# Nanobody substitutions against a Coxiella 4'-phosphopantetheinyl transferase

The target is a 4'-phosphopantetheinyl transferase family protein from unclassified Coxiella.

Target sequence: MSNTWKVIEEKPSLIEGDVHVWRVFLDRPTQGIEKKWKILSPGEQARADRFIQSEHRRRFVTSHAALHTILASYLPELKGRVRCRYNHHGKPYLKDSPLLQFNLSDSSAFALCAVTRNREVGIDIEFMKSGVHVEQIAERFFSPEESQTLKALPAEARLEGFYRIWTLKEAYLKAISQGLSFPLQKFTTDAKAEKDALLWVQGEPEAPAQWSLSPLPSAKGYMAALAVQAPIKSIHYFDWAPG

Starting nanobody, numbered sequentially rather than by an antibody scheme: QVQLVESGGGLVQAGDSLRLSCAASGRTSIRAGIGWFRQALGKEREFVAVINPVFGPTYYTDSVKGRFTISRDNAKNTVYLQMNSLKPEDTAVYYCARENLDYPTNYFRYDEFKYWGQGTQVTVSS

Computed backbone of the complex, before any changes:
């Protein structure tokens, strides 16, 4: 875990089969927020103005300005102009460069952005909020195997176990074409796995072989996970440093 | 379909307490927040409080912090707004609202609240 995240000065090469994961700190001072806001598309700007909490607006603006800048570094032909579109569920994508695949997730003070080529990708990060009734949520919404695994953990490990399962499941759902509509109870993840955490998907017997699902490093107090269409070669981790 | 039914409104005196209930029916969602909004006569509708009924994050507009508490009963699929130390400025029609299922976010936006109840009147006399 130590030395996982690298601050880099040069645009990284994105080799076929690799995944680049960028970490973005969202709670910087508010100076310069107008410059970041101007990077956003008109649609993103309108979304930012509809947040109920100003803190959430600042985090959204920061994460999405970083997203534009990160994606532009992989597309020099666009000369810094990246145009994200949003599907009917709100998931961003690049219509003009469809072979560059990405996914963004943010929670509390951090965002993660996964970037890859020619592979579906989903990423999820969650701050582990105390006071969540994790056993009840798992019994109601997760597969029976996942709920039993959680109950078998010592009480002090259950919050972390829950968020490990939750982020794995969310990363997978964000990667698949059916998206968040696919029932959480109809697939199972391995909360103890460090890689290959997809155990089975109802109706998709090949899915465990077709998907790389793993927990990710993130930040103290957070859980994160990545889903990518197999095969993958390596995952590289970068800390985003605004200029 | 999602239906939201508010209850518990009424006429009270300043300093009194009142509890509003929002009974939700239709499909459940692990992610959808339920919130309370209010609209005083001649004013725009404003946010009051919001809760994720499963994960429990809560947010309040500044004018009600410390006086109002949003809570949930997942067995009854019901969200409550406990309103203490009521002031005449709290007079409004109170609406329950629920988010649609969308791409996951940990943040609440006004435009994500797609399902609305009919409203319940709260009147606080001085």
């Amino acid at each position: 875990m130590s030395n996982t995240w690298k601050v880099i000065e040069e645009k990284p090469s994105l080799i076929e089969g690799d995944v680049h994961v960028w970490r973005v700190f969202l709670d910087r001072p508010t100076q310069g927020i107008e410059k970041k806001w101007k990077i956003l598309s008109p649609g993103e700007q309108a979304r930012a103005d509809r947040f109920i909490q100003s803190e959430h607006r600042r985090r959204f603006v920061t994460s999405h300005a970083a997203l534009h800048t990160i994606l532009a570094s992989y597309l020099p032909e666009l000369k810094g102009r990246v145009r994200c579109r949003y599907n009917h569920h709100g998931k961003p994508y690049l219509k003009d460069s469809p072979l560059l695949q990405f996914n963004l997730s943010d929670s509390s003070a951090f965002a993660l952005c996964a970037v890859t080529r020619n592979r579906e990708v989903g990423i999820d990060i969650e701050f582990m909020k105390s006071g969540v009734h994790v056993e009840q949520i798992a019994e109601r919404f997760f597969s029976p195997e996942e709920s039993q695994t959680l109950k078998a953990l010592p009480a002090e490990a259950r919050l972390e176990g829950f968020y490990r399962i939750w982020t794995l499941k969310e990363a997978y759902l964000k990667a698949i074409s059916q998206g968040l509509s696919f029932p959480l109870q109809k697939f199972t993840t391995d909360a103890k796995a460090e890689k290959d955490a997809l155990l089975w998907v109802q109706g998709e017997p090949e899915a465990p072989a077709q998907w790389s699902l793993s927990p990710l490093p993130s930040a103290k107090g957070y859980m994160a996970a990545l889903a990518v269409q197999a095969p993958i070669k390596s995952i590289h981790y970068f800390d985003w440093a605004p200029g | 379909q999602v239906q939201l039914v508010e209850s518990g409104g009424g006429l009270v005196q300043a300093g009194d307490s009142l509890r509003l209930s929002c009974a939700a029916s239709g499909r459940t969602s692990i992610r959808a927040g339920i919130g309370w909004f209010r609209q005083a006569l001649g004013k725009e509708r404003e946010f009051v409080a919001v809760i994720n009924p499963v994960f429990g994050p809560t947010y309040y507009t500044d004018s009600v912090k410390g006086r109002f508490t949003i809570s949930r009963d997942n067995a009854k699929n019901t969200v409550y707004l406990q309103m203490n130390s009521l002031k005449p400025e709290d007079t409004a029609v109170y609406y329950c609202a629920r988010e649609n299922l969308d791409y996951p976010t940990n943040y609440f936006r006004y435009d994500e609240f797609k399902y609305w109840g009919q409203g319940t009147q709260v009147t606080v006399s001085s």

All structures and binding outcomes here are computed predictions, not assay results.

1. Asp102→Gly + Arg109→Val is likely detrimental to binding relative to the starting nanobody, which remains the template (the best design so far). In CDR3, Val109 keeps the packing against target Arg50 and Phe51 and removes a positive charge near target Arg47, while Gly102 gives up only glancing contacts. These changes do not readily explain the loss.

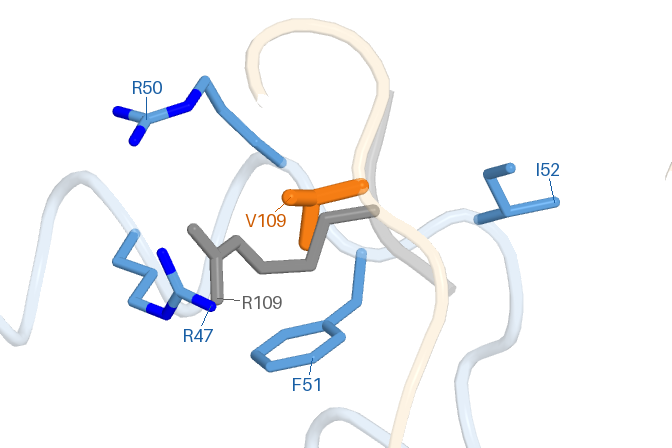
Arg109→Val beside target Arg47, Arg50, Phe51 and Ile52, with the old side chain gray, the new one orange and target residues blue. Each close-up shows one of several predicted models, with close polar atoms joined by dashes; the discussion ignores those that don't recur across predictions.

2. Tyr110→Gln is a predicted loss for binding. This CDR3 position keeps its backbone hydrogen bond with target Arg50 but no longer rests against target Ile52. The ring's nonpolar contact probably matters more than the hydrogen bond gained between the backbone of binder Gly56 and target Lys129.

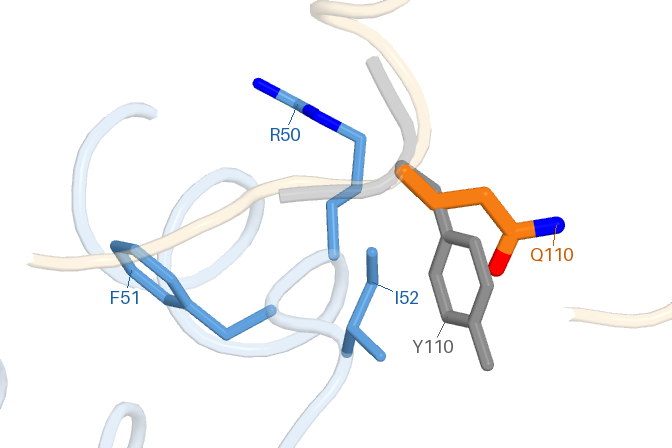
Tyr110→Gln with target Arg50, Phe51 and Ile52.

3. Once Arg31→Ser is introduced, the modelled interaction weakens. Arg31 in CDR1 forms a salt bridge with target Glu170 and lies against target Leu180. Serine only grazes that surface, presumably lacking the reach and charge to replace it.

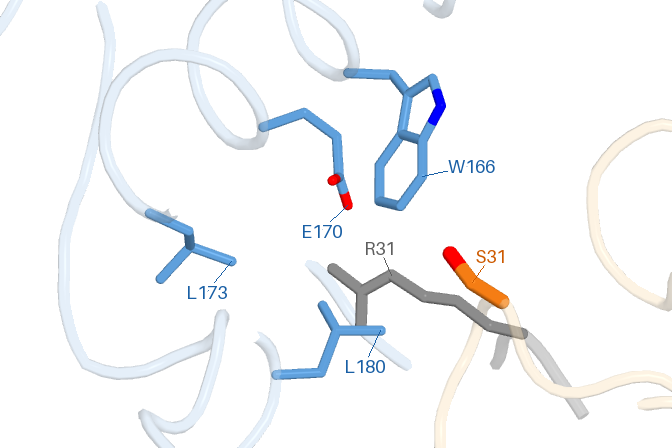
Arg31→Ser near target Trp166, Glu170, Leu173 and Leu180.

4. Tyr59→Thr + Arg109→Leu + Asp111→Leu is likely very detrimental to binding. In the template, Tyr59 of CDR2 meets target Gln53 and His56, while Arg109 and Asp111 of CDR3 both contact target Arg50, the aspartate through a salt bridge. The variant cannot be placed reliably on the target, so its contacts are unknown and no one substitution can be blamed.

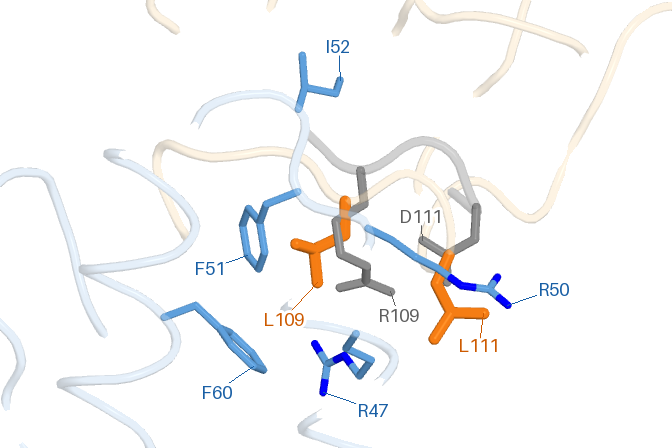
Arg109→Leu + Asp111→Leu with target Arg47, Arg50, Phe51 and Ile52.

5. Val54→Trp + Gly56→Leu + Asp111→Asn is a large predicted loss. In the template's CDR2, Val54 sits against target Ile137 and Gly56 brushes target Lys129. Added bulk may crowd this surface, and asparagine cannot keep the salt bridge to target Arg50, but there is no dependable model of the complex to check either idea.

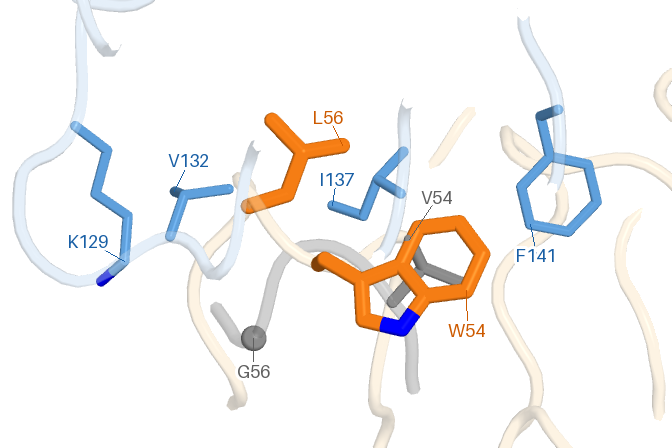
Val54→Trp + Gly56→Leu near target Lys129, Val132, Ile137 and Phe141.

6. With Ile30→Pro + Pro104→Tyr + Phe108→Leu, the computed interaction weakens. Pro30 in CDR1 still meets target Phe141, Trp166 and Leu184, and Leu108 in CDR3 keeps the backbone hydrogen bond with target Ile52. Tyr104, also in CDR3, retains target Lys174 but loses Leu180, a difference too modest to assign the cause.

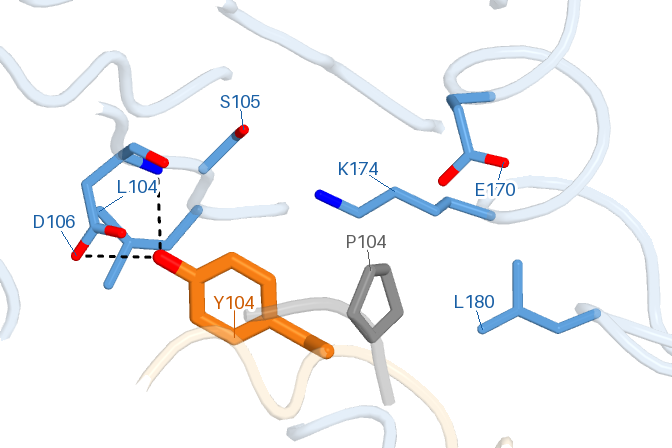
Pro104→Tyr with target Asp106, Glu170, Lys174 and Leu180.

7. Asp102→Gln + Asn106→Gln is likely neutral for binding, and the template stays. Binder position 102 remains peripheral. At CDR3 position 106, glutamine keeps the hydrogen bond to target Glu126 and trades one to the backbone of target Asp106 for one to target Ser107, apparently an even exchange.

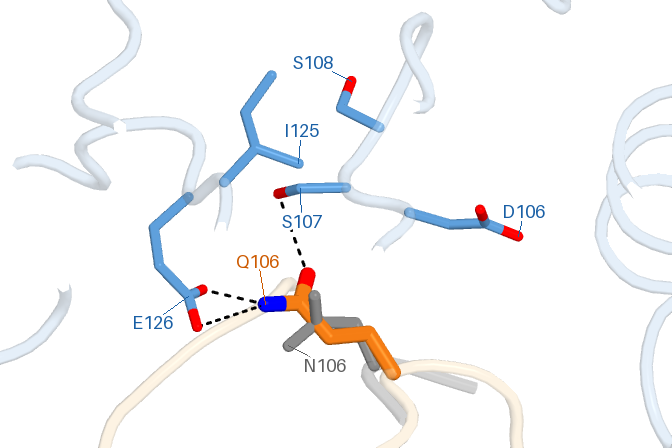
Asn106→Gln beside target Asp106, Ser107, Ile125 and Glu126.

8. Tyr59→Ala + Tyr103→Trp + Phe108→Leu is an expected loss for binding. Tyr103 in CDR3 hydrogen-bonds to target Asn103 and, backbone to backbone, to target His89. Tryptophan lies against target Lys91, Lys174 and Leu180 but makes neither bond. Binder Ala59 also gives up most contact with target Gln53 and His56, whereas Leu108 keeps its backbone bond. Losing either tyrosine could contribute.

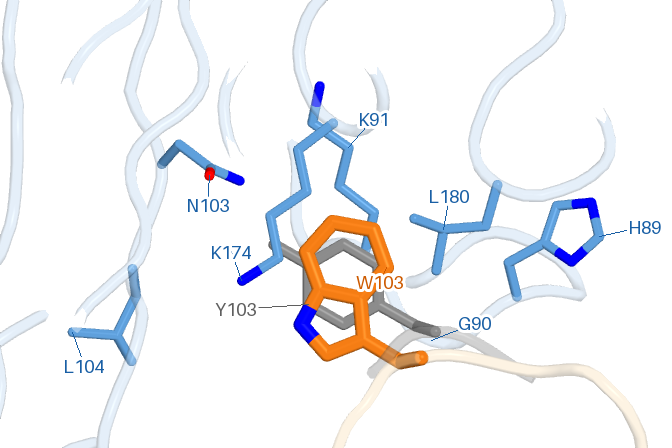
Tyr103→Trp among target His89, Lys91, Asn103, Lys174 and Leu180.

9. Once Asn100→Gly + Pro104→Tyr + Asn106→Lys is introduced, the predicted interaction strengthens, and this design becomes the template. Binder Lys106 forms salt bridges with target Asp124 and Glu126, and hydrogen bonds with target Ser105 and the backbones of Asp106 and Ile125. Binder Tyr104 now meets target Pro92, and position 100 makes no lasting contact before or after. A long cation replacing a neutral amide in an acidic site is the most plausible explanation, although lysine is not tested alone.

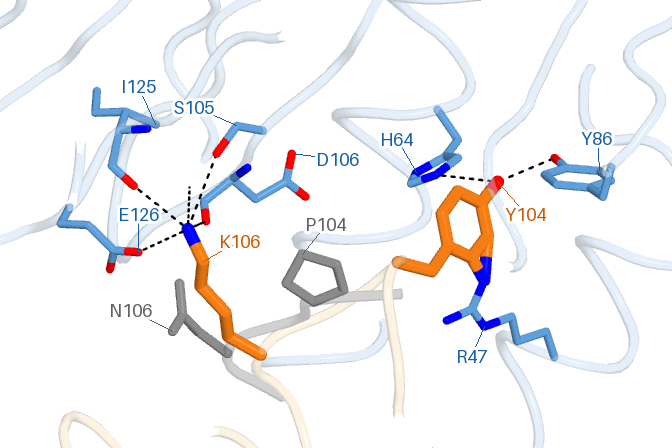
Asn106→Lys + Pro104→Tyr with target Ser105, Asp106, Ile125 and Glu126.

10. Arg31→Phe + Tyr59→Gln + Arg109→Ile is likely detrimental relative to the new template. Phe31 preserves packing against target Trp166 and Leu180 but loses the salt bridge to Glu170. Gln59 still meets target Gln53, and Ile109 keeps target Arg50 and Phe51 but leaves Arg47. The missing Arg31 charge fits design 3, though binder Asn74 and Tyr103 also lose some contacts.

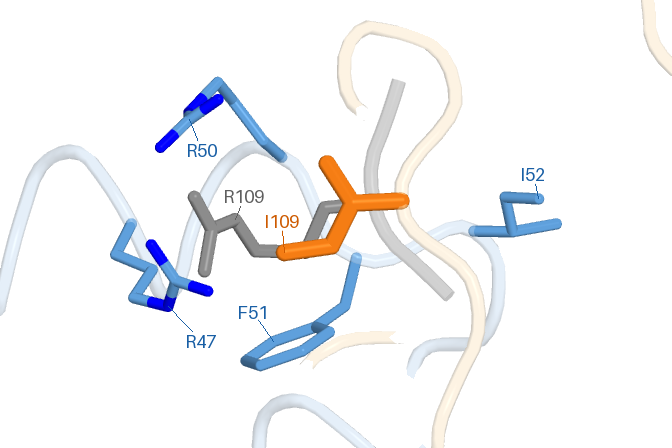
Arg109→Ile beside target Arg47, Arg50, Phe51 and Ile52.

11. Tyr107→His + Phe108→Leu + Tyr110→Glu is a computed loss for binding. In CDR3, His107 gains a hydrogen bond to target Asp106 but loses contact with target Arg59. Leu108 touches target Ile52 without the former backbone bond, and Glu110 no longer covers that isoleucine, echoing design 2.

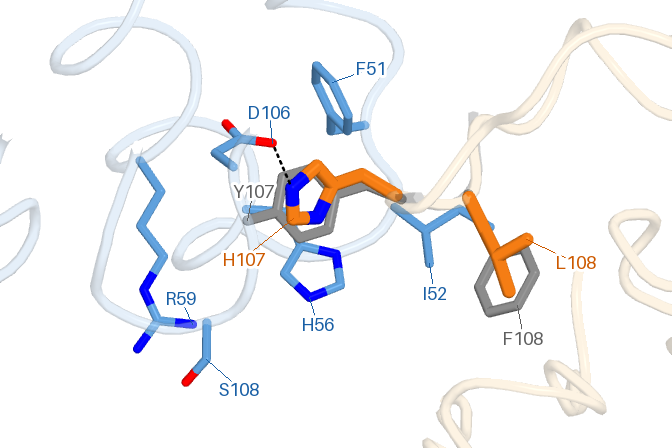
Tyr107→His + Phe108→Leu with target Phe51, Ile52, His56, Arg59 and Asp106.

12. With Arg31→Glu + Tyr110→His, the modelled interaction weakens sharply. No trustworthy bound arrangement emerges. Judging from the template, Glu31 would face the like charge of target Glu170, and His110 might cover target Ile52 less well than tyrosine.

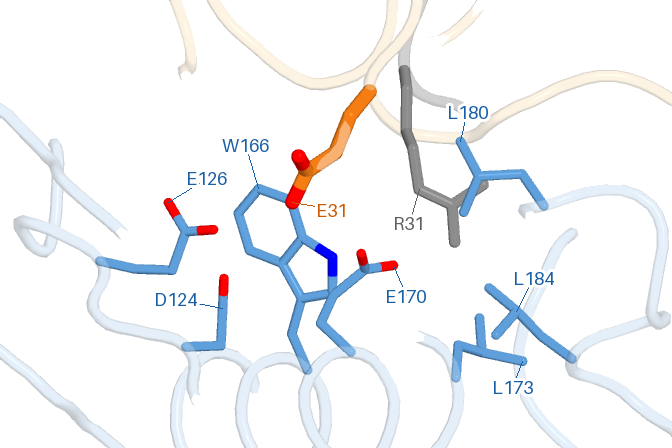
Arg31→Glu near target Trp166, Glu170, Leu180 and Leu184.

13. Pro57→Thr is likely beneficial for binding and joins the template. Either residue at this CDR2 position only skims target Lys129. Elsewhere, some packing against target Ile137 and Trp166 disappears and binder Arg72 approaches the like charge of target Arg140, so the contacts do not account for the gain.

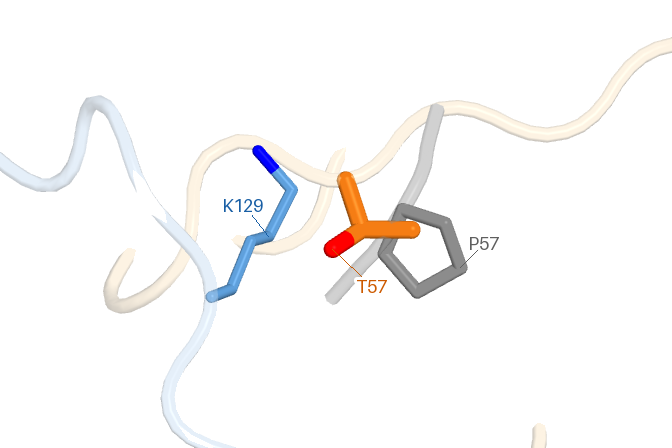
Pro57→Thr beside target Lys129.

14. Thr28→Ile + Asp111→Asn is a predicted loss. Ile28 in CDR1 adds contact with target Phe141, and Asn111 still rests against target Arg50. Removing a negative charge beside that arginine may be the cost, although this template shows no salt bridge there and neither substitution is isolated.

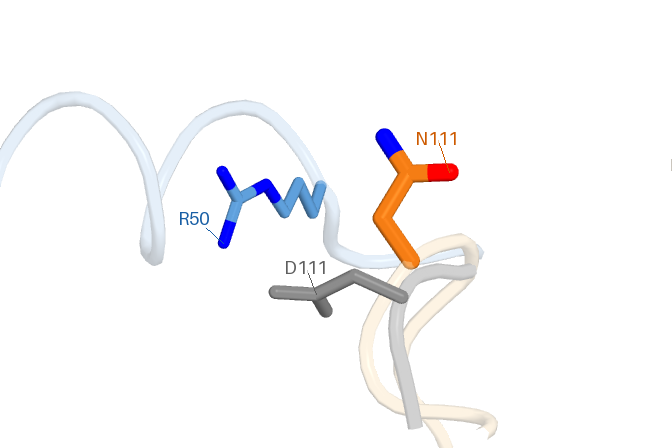
Asp111→Asn beside target Arg50.

15. Once Ile30→Pro is introduced, the predicted interaction persists essentially unaltered, and the template stays. Proline keeps the contacts with target Phe141 and Leu184 and adds Trp166, suggesting that either nonpolar residue suits this patch.

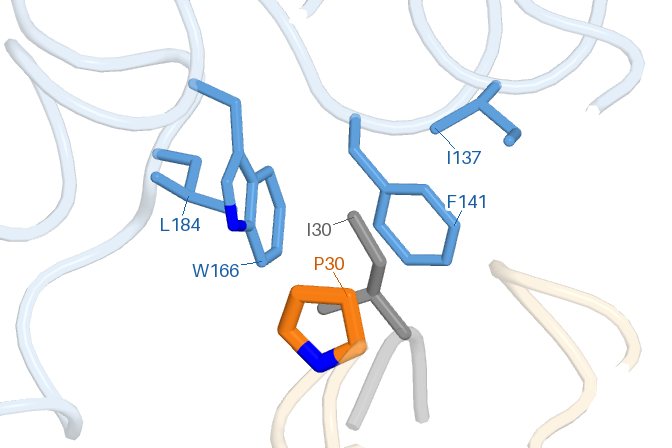
Ile30→Pro with target Ile137, Phe141, Trp166 and Leu184.

16. Ile30→Pro + Ile34→Met is likely beneficial for binding, and both are carried forward. Pro30 keeps target Phe141 but loses Leu184. New hydrogen bonds link binder Arg31 to the backbone of target Phe182, and binder Asp102 to target Ser181. Since proline alone is neutral, Met34 appears responsible, at least alongside Pro30. Neither residue at CDR1 position 34 has a stable target contact, so it may act by repositioning the loops.

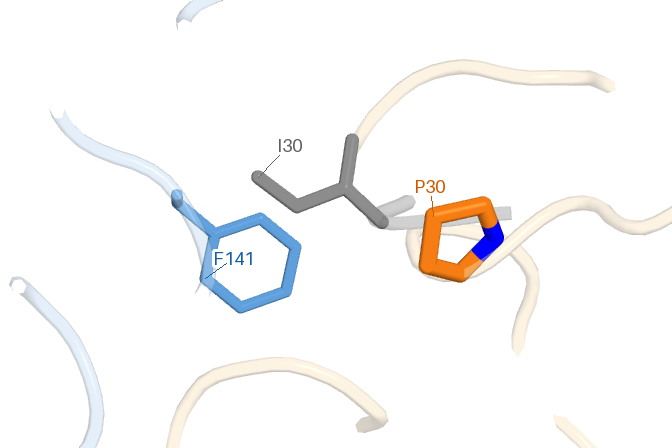
Ile30→Pro beside target Phe141, with the old binder superimposed on the new pose.

Design 16 is the best overall and is predicted to bind far better than the start, with a confidently modelled interface. It carries Ile30→Pro + Ile34→Met + Pro57→Thr + Asn100→Gly + Pro104→Tyr + Asn106→Lys.

Final sequence: QVQLVESGGGLVQAGDSLRLSCAASGRTSPRAGMGWFRQALGKEREFVAVINPVFGTTYYTDSVKGRFTISRDNAKNTVYLQMNSLKPEDTAVYYCAREGLDYYTKYFRYDEFKYWGQGTQVTVSS

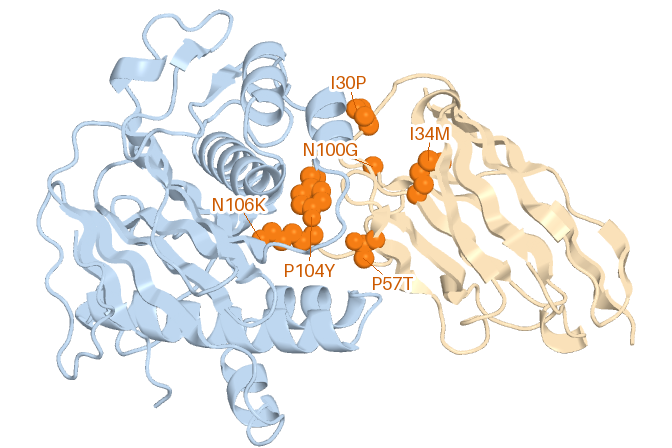
The final complex, with the target pale blue, the binder pale orange and side chains that differ from the start as orange spheres.

In CDR3, the predictions favor lysine at 106, facing target Asp124 and Glu126, in combination with Gly100 and Tyr104. They also favor keeping Tyr103 against target His89, and the aromatic Tyr107, Phe108 and Tyr110 along target Arg50 to His56, where ring packing accompanies backbone hydrogen bonds. Every design replacing binder Tyr59, Arg109 or Asp111 fares worse, though always with other substitutions present, so a nearby like charge is not reason enough to remove Arg109.

In CDR1 and CDR2, the predictions favor arginine at 31, which pairs with target Glu170 in earlier models and with the backbone of target Leu180 to Phe182 in the final one. Nonpolar residues at binder positions 30, 54 and 55 cover the target's hydrophobic patch around Ile137, Phe141 and Trp166. Binder Met34 seems to help indirectly, and Thr57, also favored, ends up hydrogen-bonded to target Lys129. The changes to avoid are a neutral or acidic residue at 31, a smaller polar residue at 110 and, less certainly, added bulk at 54 and 56 or loss of the negative charge at 111.